# A nanobody against a putative transcriptional regulator

The target was a putative transcriptional regulator from Actinomycetota.

Target sequence: MAKRMWTIRTGGDLGASVAEIRQLSGHTQAQLADEAAISRDYLAKLESGRSTKVLEHLLRLLRRMGATITVSFEEPDGTP

Starting nanobody, numbered sequentially along the chain: QVQLQESGGGLVQSGGSLRLSCAASRNLSRNFVVGWYRQAPGNQRELVASITYGGLTSYVDSVKGRFTISRDIAENTVYLQMNSLNPEDTAVYYCKGYDLYIDGSPHYWGKGTQVTVSS

Every structure and binding outcome described here was predicted by computation rather than measured.

## CDR2 and the target's strand

The first step, S58T in the nanobody's CDR2, made predicted affinity fall steeply. Serine had hydrogen-bonded to R4 and rested against W6, both on a strand of the target. With threonine, the complex could not be modelled reliably. The added methyl group creates a branch next to the backbone, for which there may have been no room.

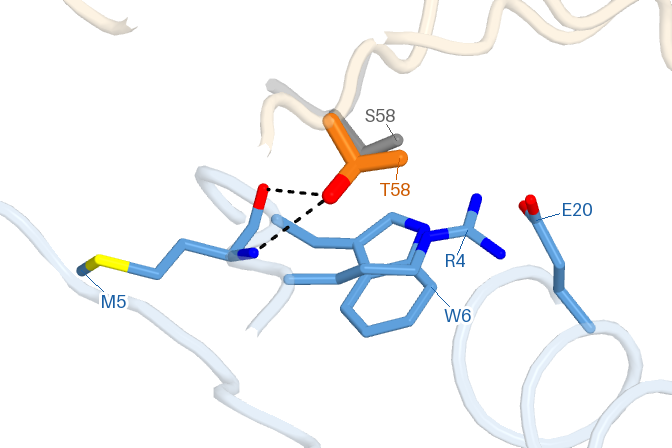
S58T beside target R4, M5, W6 and E20, with the old side chain in gray, the new one in orange and target residues in blue. These views use one predicted model apiece and draw its polar contacts as dashes; a bond that most other predictions lack is treated as absent in the text.

With S58M, predicted affinity rose, and this design became the incumbent, the best so far and the basis for further edits. Methionine gave up serine's hydrogen bond but packed along target R4, M5 and W6, while nanobody S50 also lost its bond to R4. A flexible, nonpolar chain lying against tryptophan and the aliphatic stem of arginine plausibly outweighed those polar losses.

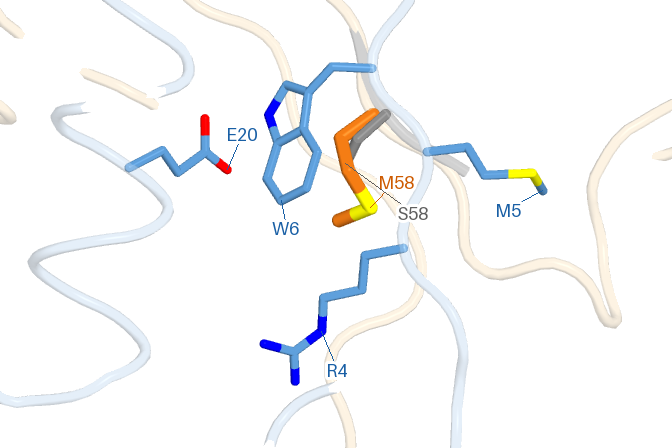
S58M with target R4, M5, W6 and E20.

Next door, T57G brought a large fall in predicted affinity. The backbone of threonine had paired with that of target T7, whereas glycine only grazed target M5, W6 and T7. Threonine favors an extended backbone and glycine is far more flexible, so the side chain had probably helped hold CDR2 in shape for pairing.

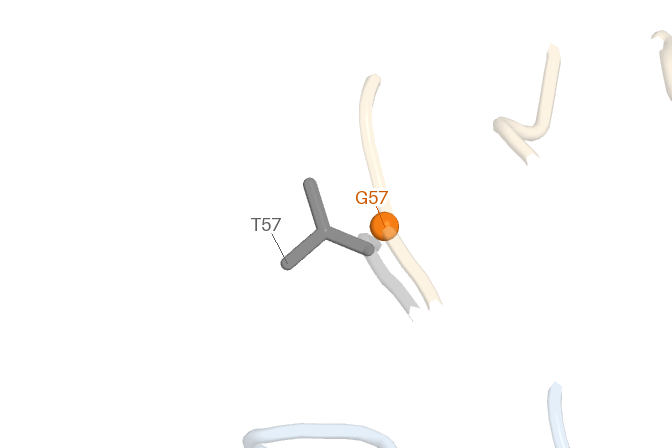
The T57G edit in the nanobody's CDR2.

Predicted affinity was essentially unchanged by G54R, and the incumbent stayed. Glycine and arginine made the same backbone hydrogen bond to R9, in a target loop. The long, charged side chain found no steady partner, which suggested that this position contributed through its main chain.

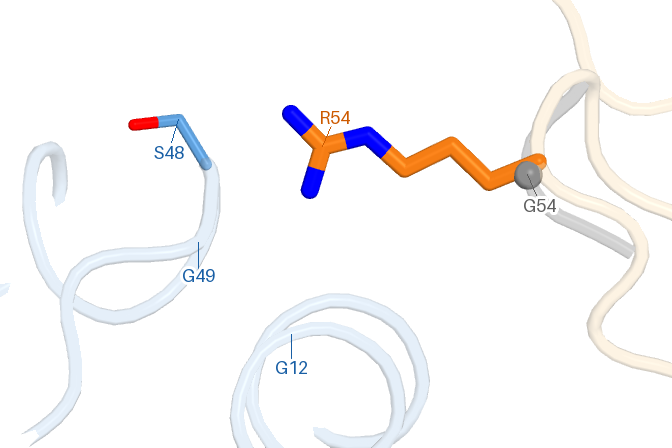
G54R with target G12, S48 and G49.

L56F, also in CDR2, caused predicted affinity to fall sharply. Leucine had nestled between W6 on the target's strand and D13, A16 and S17 on a target helix. No dependable binding arrangement emerged with phenylalanine, whose rigid ring may have been too large for that space.

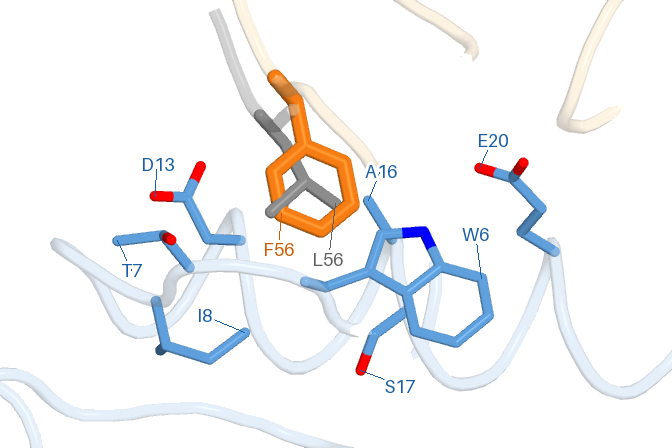
L56F among target W6, T7, I8, D13, A16, S17 and E20.

## Around the target's R4 and E20

In CDR1, V33R produced a large fall in predicted affinity. Valine had only brushed target E20; arginine packed against it and formed a salt bridge. However, the new positive charge also lay close to target R4, and nanobody Y98 lost its packing on target Q23. Repulsion and disturbed packing seem to have cost more than the salt bridge supplied.

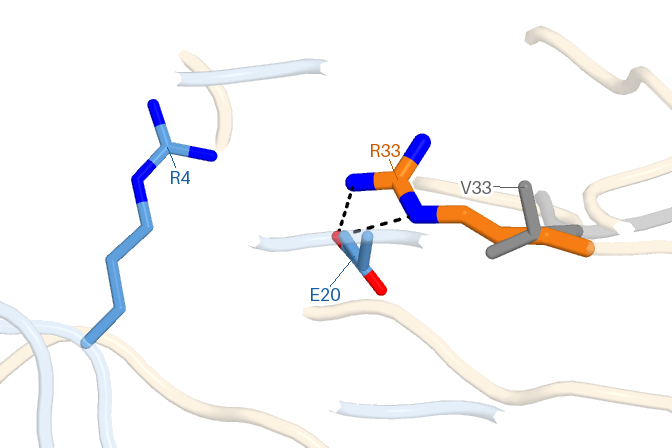
V33R with target R4 and E20.

Predicted affinity also fell steeply with M58E. Methionine's packing on target R4, M5 and W6 gave way to a complex too uncertain to interpret. Although glutamate might in principle pair with R4, placing a strongly hydrated charge against W6 was probably unfavorable.

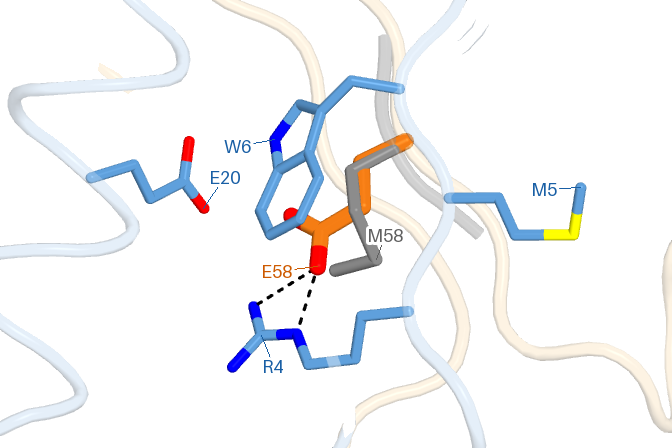
M58E with target R4, M5, W6 and E20.

The next step, M58L, likewise made predicted affinity fall a long way. Leucine is hydrophobic and close to methionine in size, yet it yielded no trustworthy model of the packing on target R4, M5 and W6. Shape therefore appeared to matter, since leucine forks where methionine continues as a slender chain.

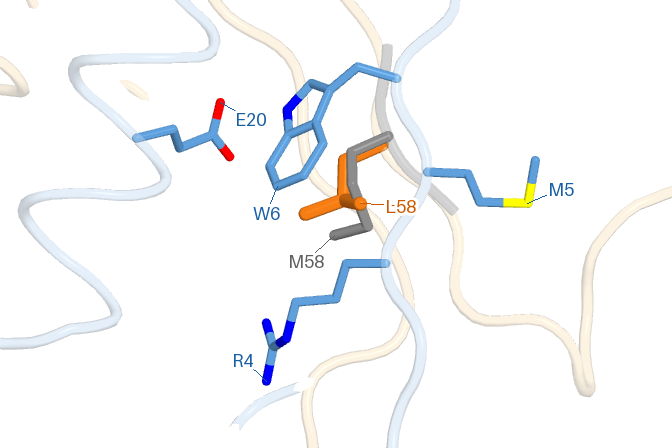
M58L with target R4, M5, W6 and E20.

After S50P, at the beginning of CDR2, predicted affinity fell heavily. Serine had hydrogen-bonded to E20 on the target's helix, and with proline the binding arrangement became uncertain. Proline lacks both the hydroxyl and the backbone NH, so it may have removed that bond and distorted the nanobody's own strand.

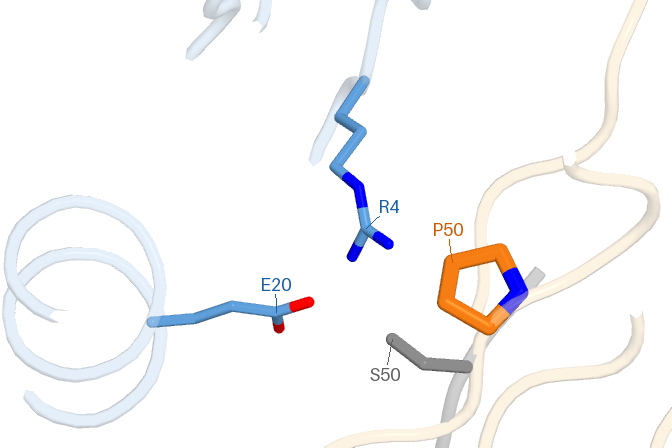
S50P with target R4 and E20.

## CDR3 and the contacts across from it

Y98F, in CDR3, made predicted affinity rise and was carried forward with M58 as the new incumbent. Both rings packed on Q23 of the target's helix, so that contact did not require the hydroxyl. The gains appeared in the nanobody's framework, where L47 formed a backbone hydrogen bond to target R4 and V60 packed against the same residue. Removing the hydroxyl may have let the nanobody settle differently, although the local contacts did not show how.

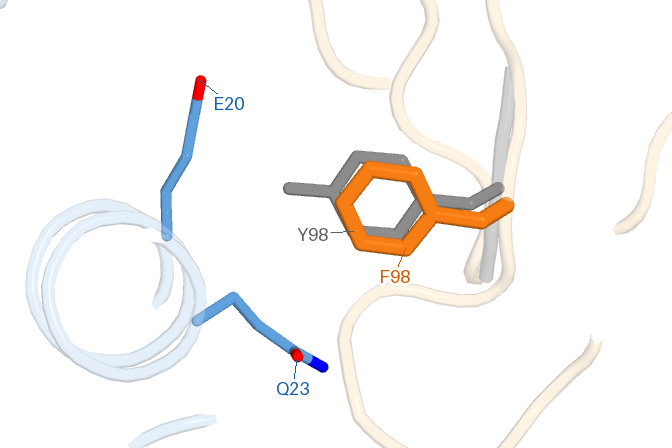
Y98F with target E20 and Q23.

A large fall in predicted affinity followed S50Q. Glutamine retained serine's hydrogen bond to target E20, and nanobody Y101 gained one to the backbone of target E47. Meanwhile, the framework's L47 lost its backbone bond to target R4, and V60 its packing there. The longer side chain perhaps reached E20 only by shifting the nanobody.

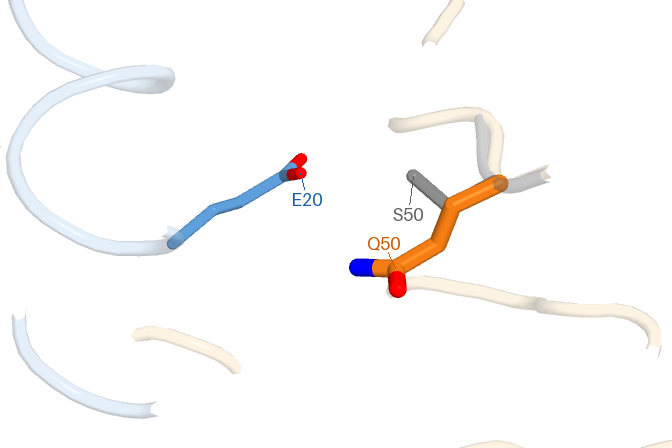
S50Q with target E20.

In CDR2, Y59F left predicted affinity about level and was not retained. Phenylalanine preserved tyrosine's backbone pairing with target M5. Because the hydroxyl took no part in that bond, it appeared dispensable.

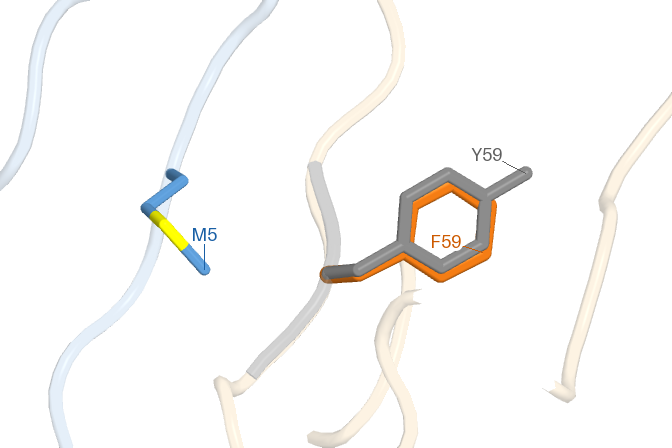
Y59F with target M5.

Predicted affinity fell with D103T in CDR3, though less severely than with S50Q. Aspartate had formed a salt bridge with target R22, packed on target T28 and hydrogen-bonded to the backbone of target Q29. Neutral threonine kept no lasting contact, and the same framework interactions of L47 and V60 with target R4 disappeared. The carboxylate probably anchored this side of the interface.

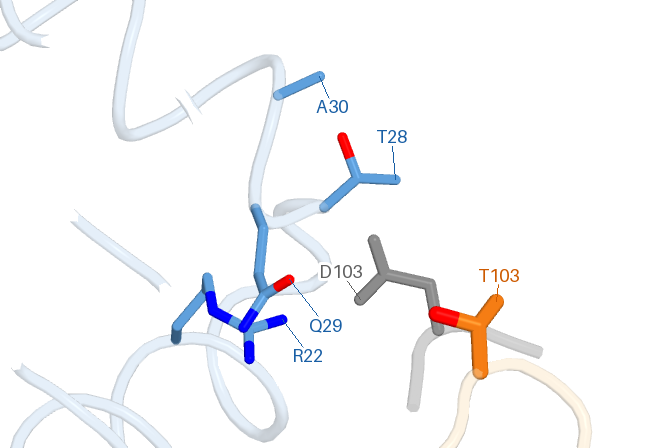
D103T with target R22, T28, Q29 and A30.

## From the CDR2 turn to its strand

With G55T, predicted affinity fell sharply. Glycine had made only a glancing contact with target R9, but the threonine variant could not be placed on the target with confidence. So slight a contact did not explain the result. Glycine can adopt backbone angles that are difficult for threonine, and the turn may have needed them.

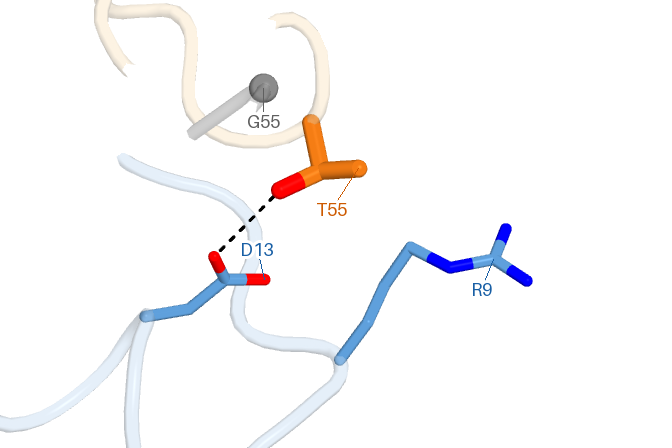
G55T with target R9 and D13.

M58F led to a steep fall in predicted affinity. In this incumbent, methionine lay against target R4 and W6; phenylalanine gave no reliable complex. An aromatic ring might seem a good partner for both residues, but the results at this position suggested a narrow space that admitted small serine or pliable methionine and excluded broader groups.

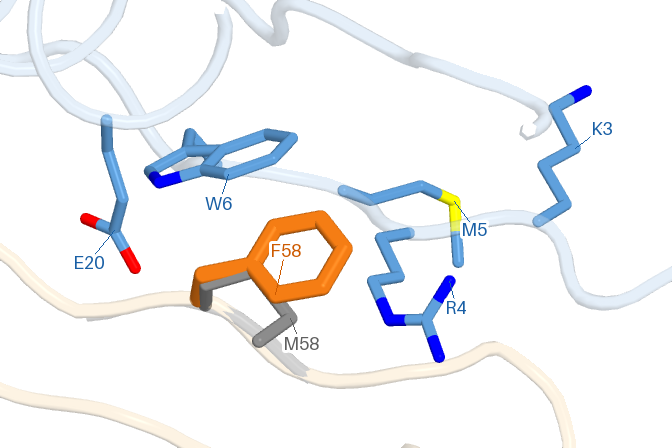
M58F laid onto the earlier design's pose, with target K3, R4, M5, W6 and E20.

For L56I, too, the fall in predicted affinity was large. Leucine had fitted against target W6, D13, A16 and S17, whereas its isomer left the binding arrangement unresolved. Isoleucine has the same volume but branches nearer the backbone. Together with L56F, this implied that the site selected for leucine's shape as well as its hydrophobicity.

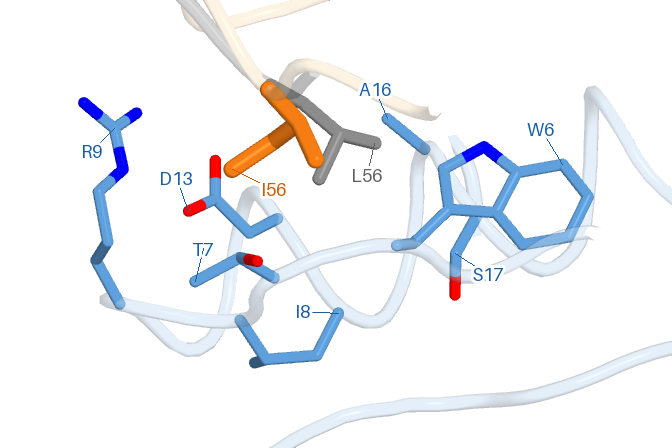
L56I laid onto the earlier design's pose, with target W6, T7, I8, R9, D13, A16 and S17.

G54N made no appreciable difference to predicted affinity, so the incumbent was kept. As arginine had done, asparagine maintained glycine's backbone hydrogen bond to target R9 and added nothing further. This supported the view that the side chain here mattered little to the interface.

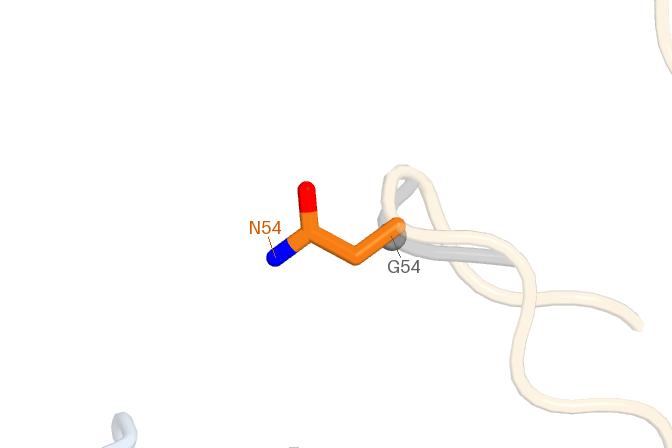
The G54N edit in the nanobody's CDR2.

Y59W made predicted affinity fall substantially. Tryptophan kept the backbone pairing with target M5 and added packing on target M5 and T7. Yet nanobody T57 lost its backbone bond to target T7, L47 lost its backbone bond to target R4, and V60 no longer packed on R4. Since phenylalanine had been tolerated, the larger double ring may have pried the paired strands apart.

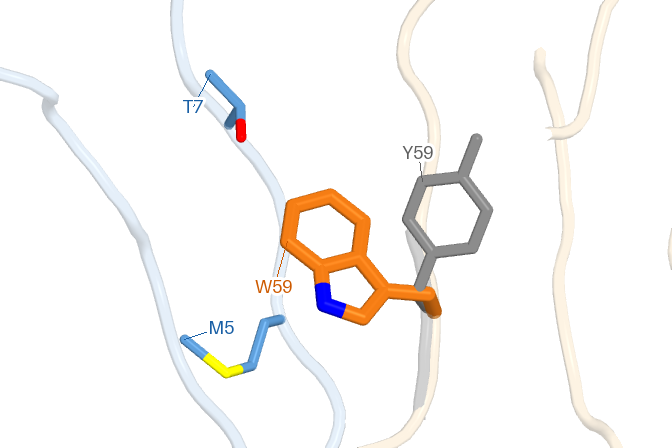
Y59W with target M5 and T7.

## The interface as a whole

The best design carried S58M and Y98F. Its predicted affinity was far higher than that of the starting nanobody, although confidence in the modelled interface was only moderate.

Final sequence: QVQLQESGGGLVQSGGSLRLSCAASRNLSRNFVVGWYRQAPGNQRELVASITYGGLTMYVDSVKGRFTISRDIAENTVYLQMNSLNPEDTAVYYCKGFDLYIDGSPHYWGKGTQVTVSS

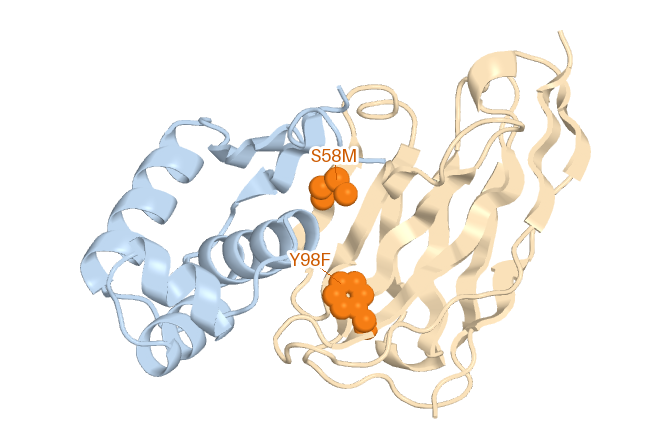
The final complex, with the target in pale blue, the nanobody in pale orange and the side chains that differ from the start as orange spheres.

The predictions favored a binder that paired with the target's strand while packing against the adjoining helix. Nanobody T57, Y59 and D61 made backbone bonds to the backbones of target T7, M5 and K3, respectively, and nanobody L47 and V60 engaged target R4. Along this stretch, the preferred side chains were leucine at 56, between target W6 and the helix, threonine rather than glycine at 57, and slender, nonpolar methionine at 58. Position 59 accepted either tyrosine or phenylalanine. In the turn, glycine was favored at 55, while 54 tolerated both replacements tried.

Facing the helix, the models favored a small serine at nanobody position 50 for target E20, phenylalanine at 98 for target Q23, and negatively charged aspartate at 103 for target R22. Nanobody L100 packed on target A16, A19 and E20, and Y101 on target A19, E47 and S48, though neither was tested by an edit.

The predictions argued against branched, aromatic or acidic side chains at nanobody position 58, reshaping leucine 56, proline or glutamine at 50, tryptophan at 59, and an arginine at 33 close to target R4. New local contacts tended not to pay when they came at the expense of strand pairing or the framework's hold on target R4.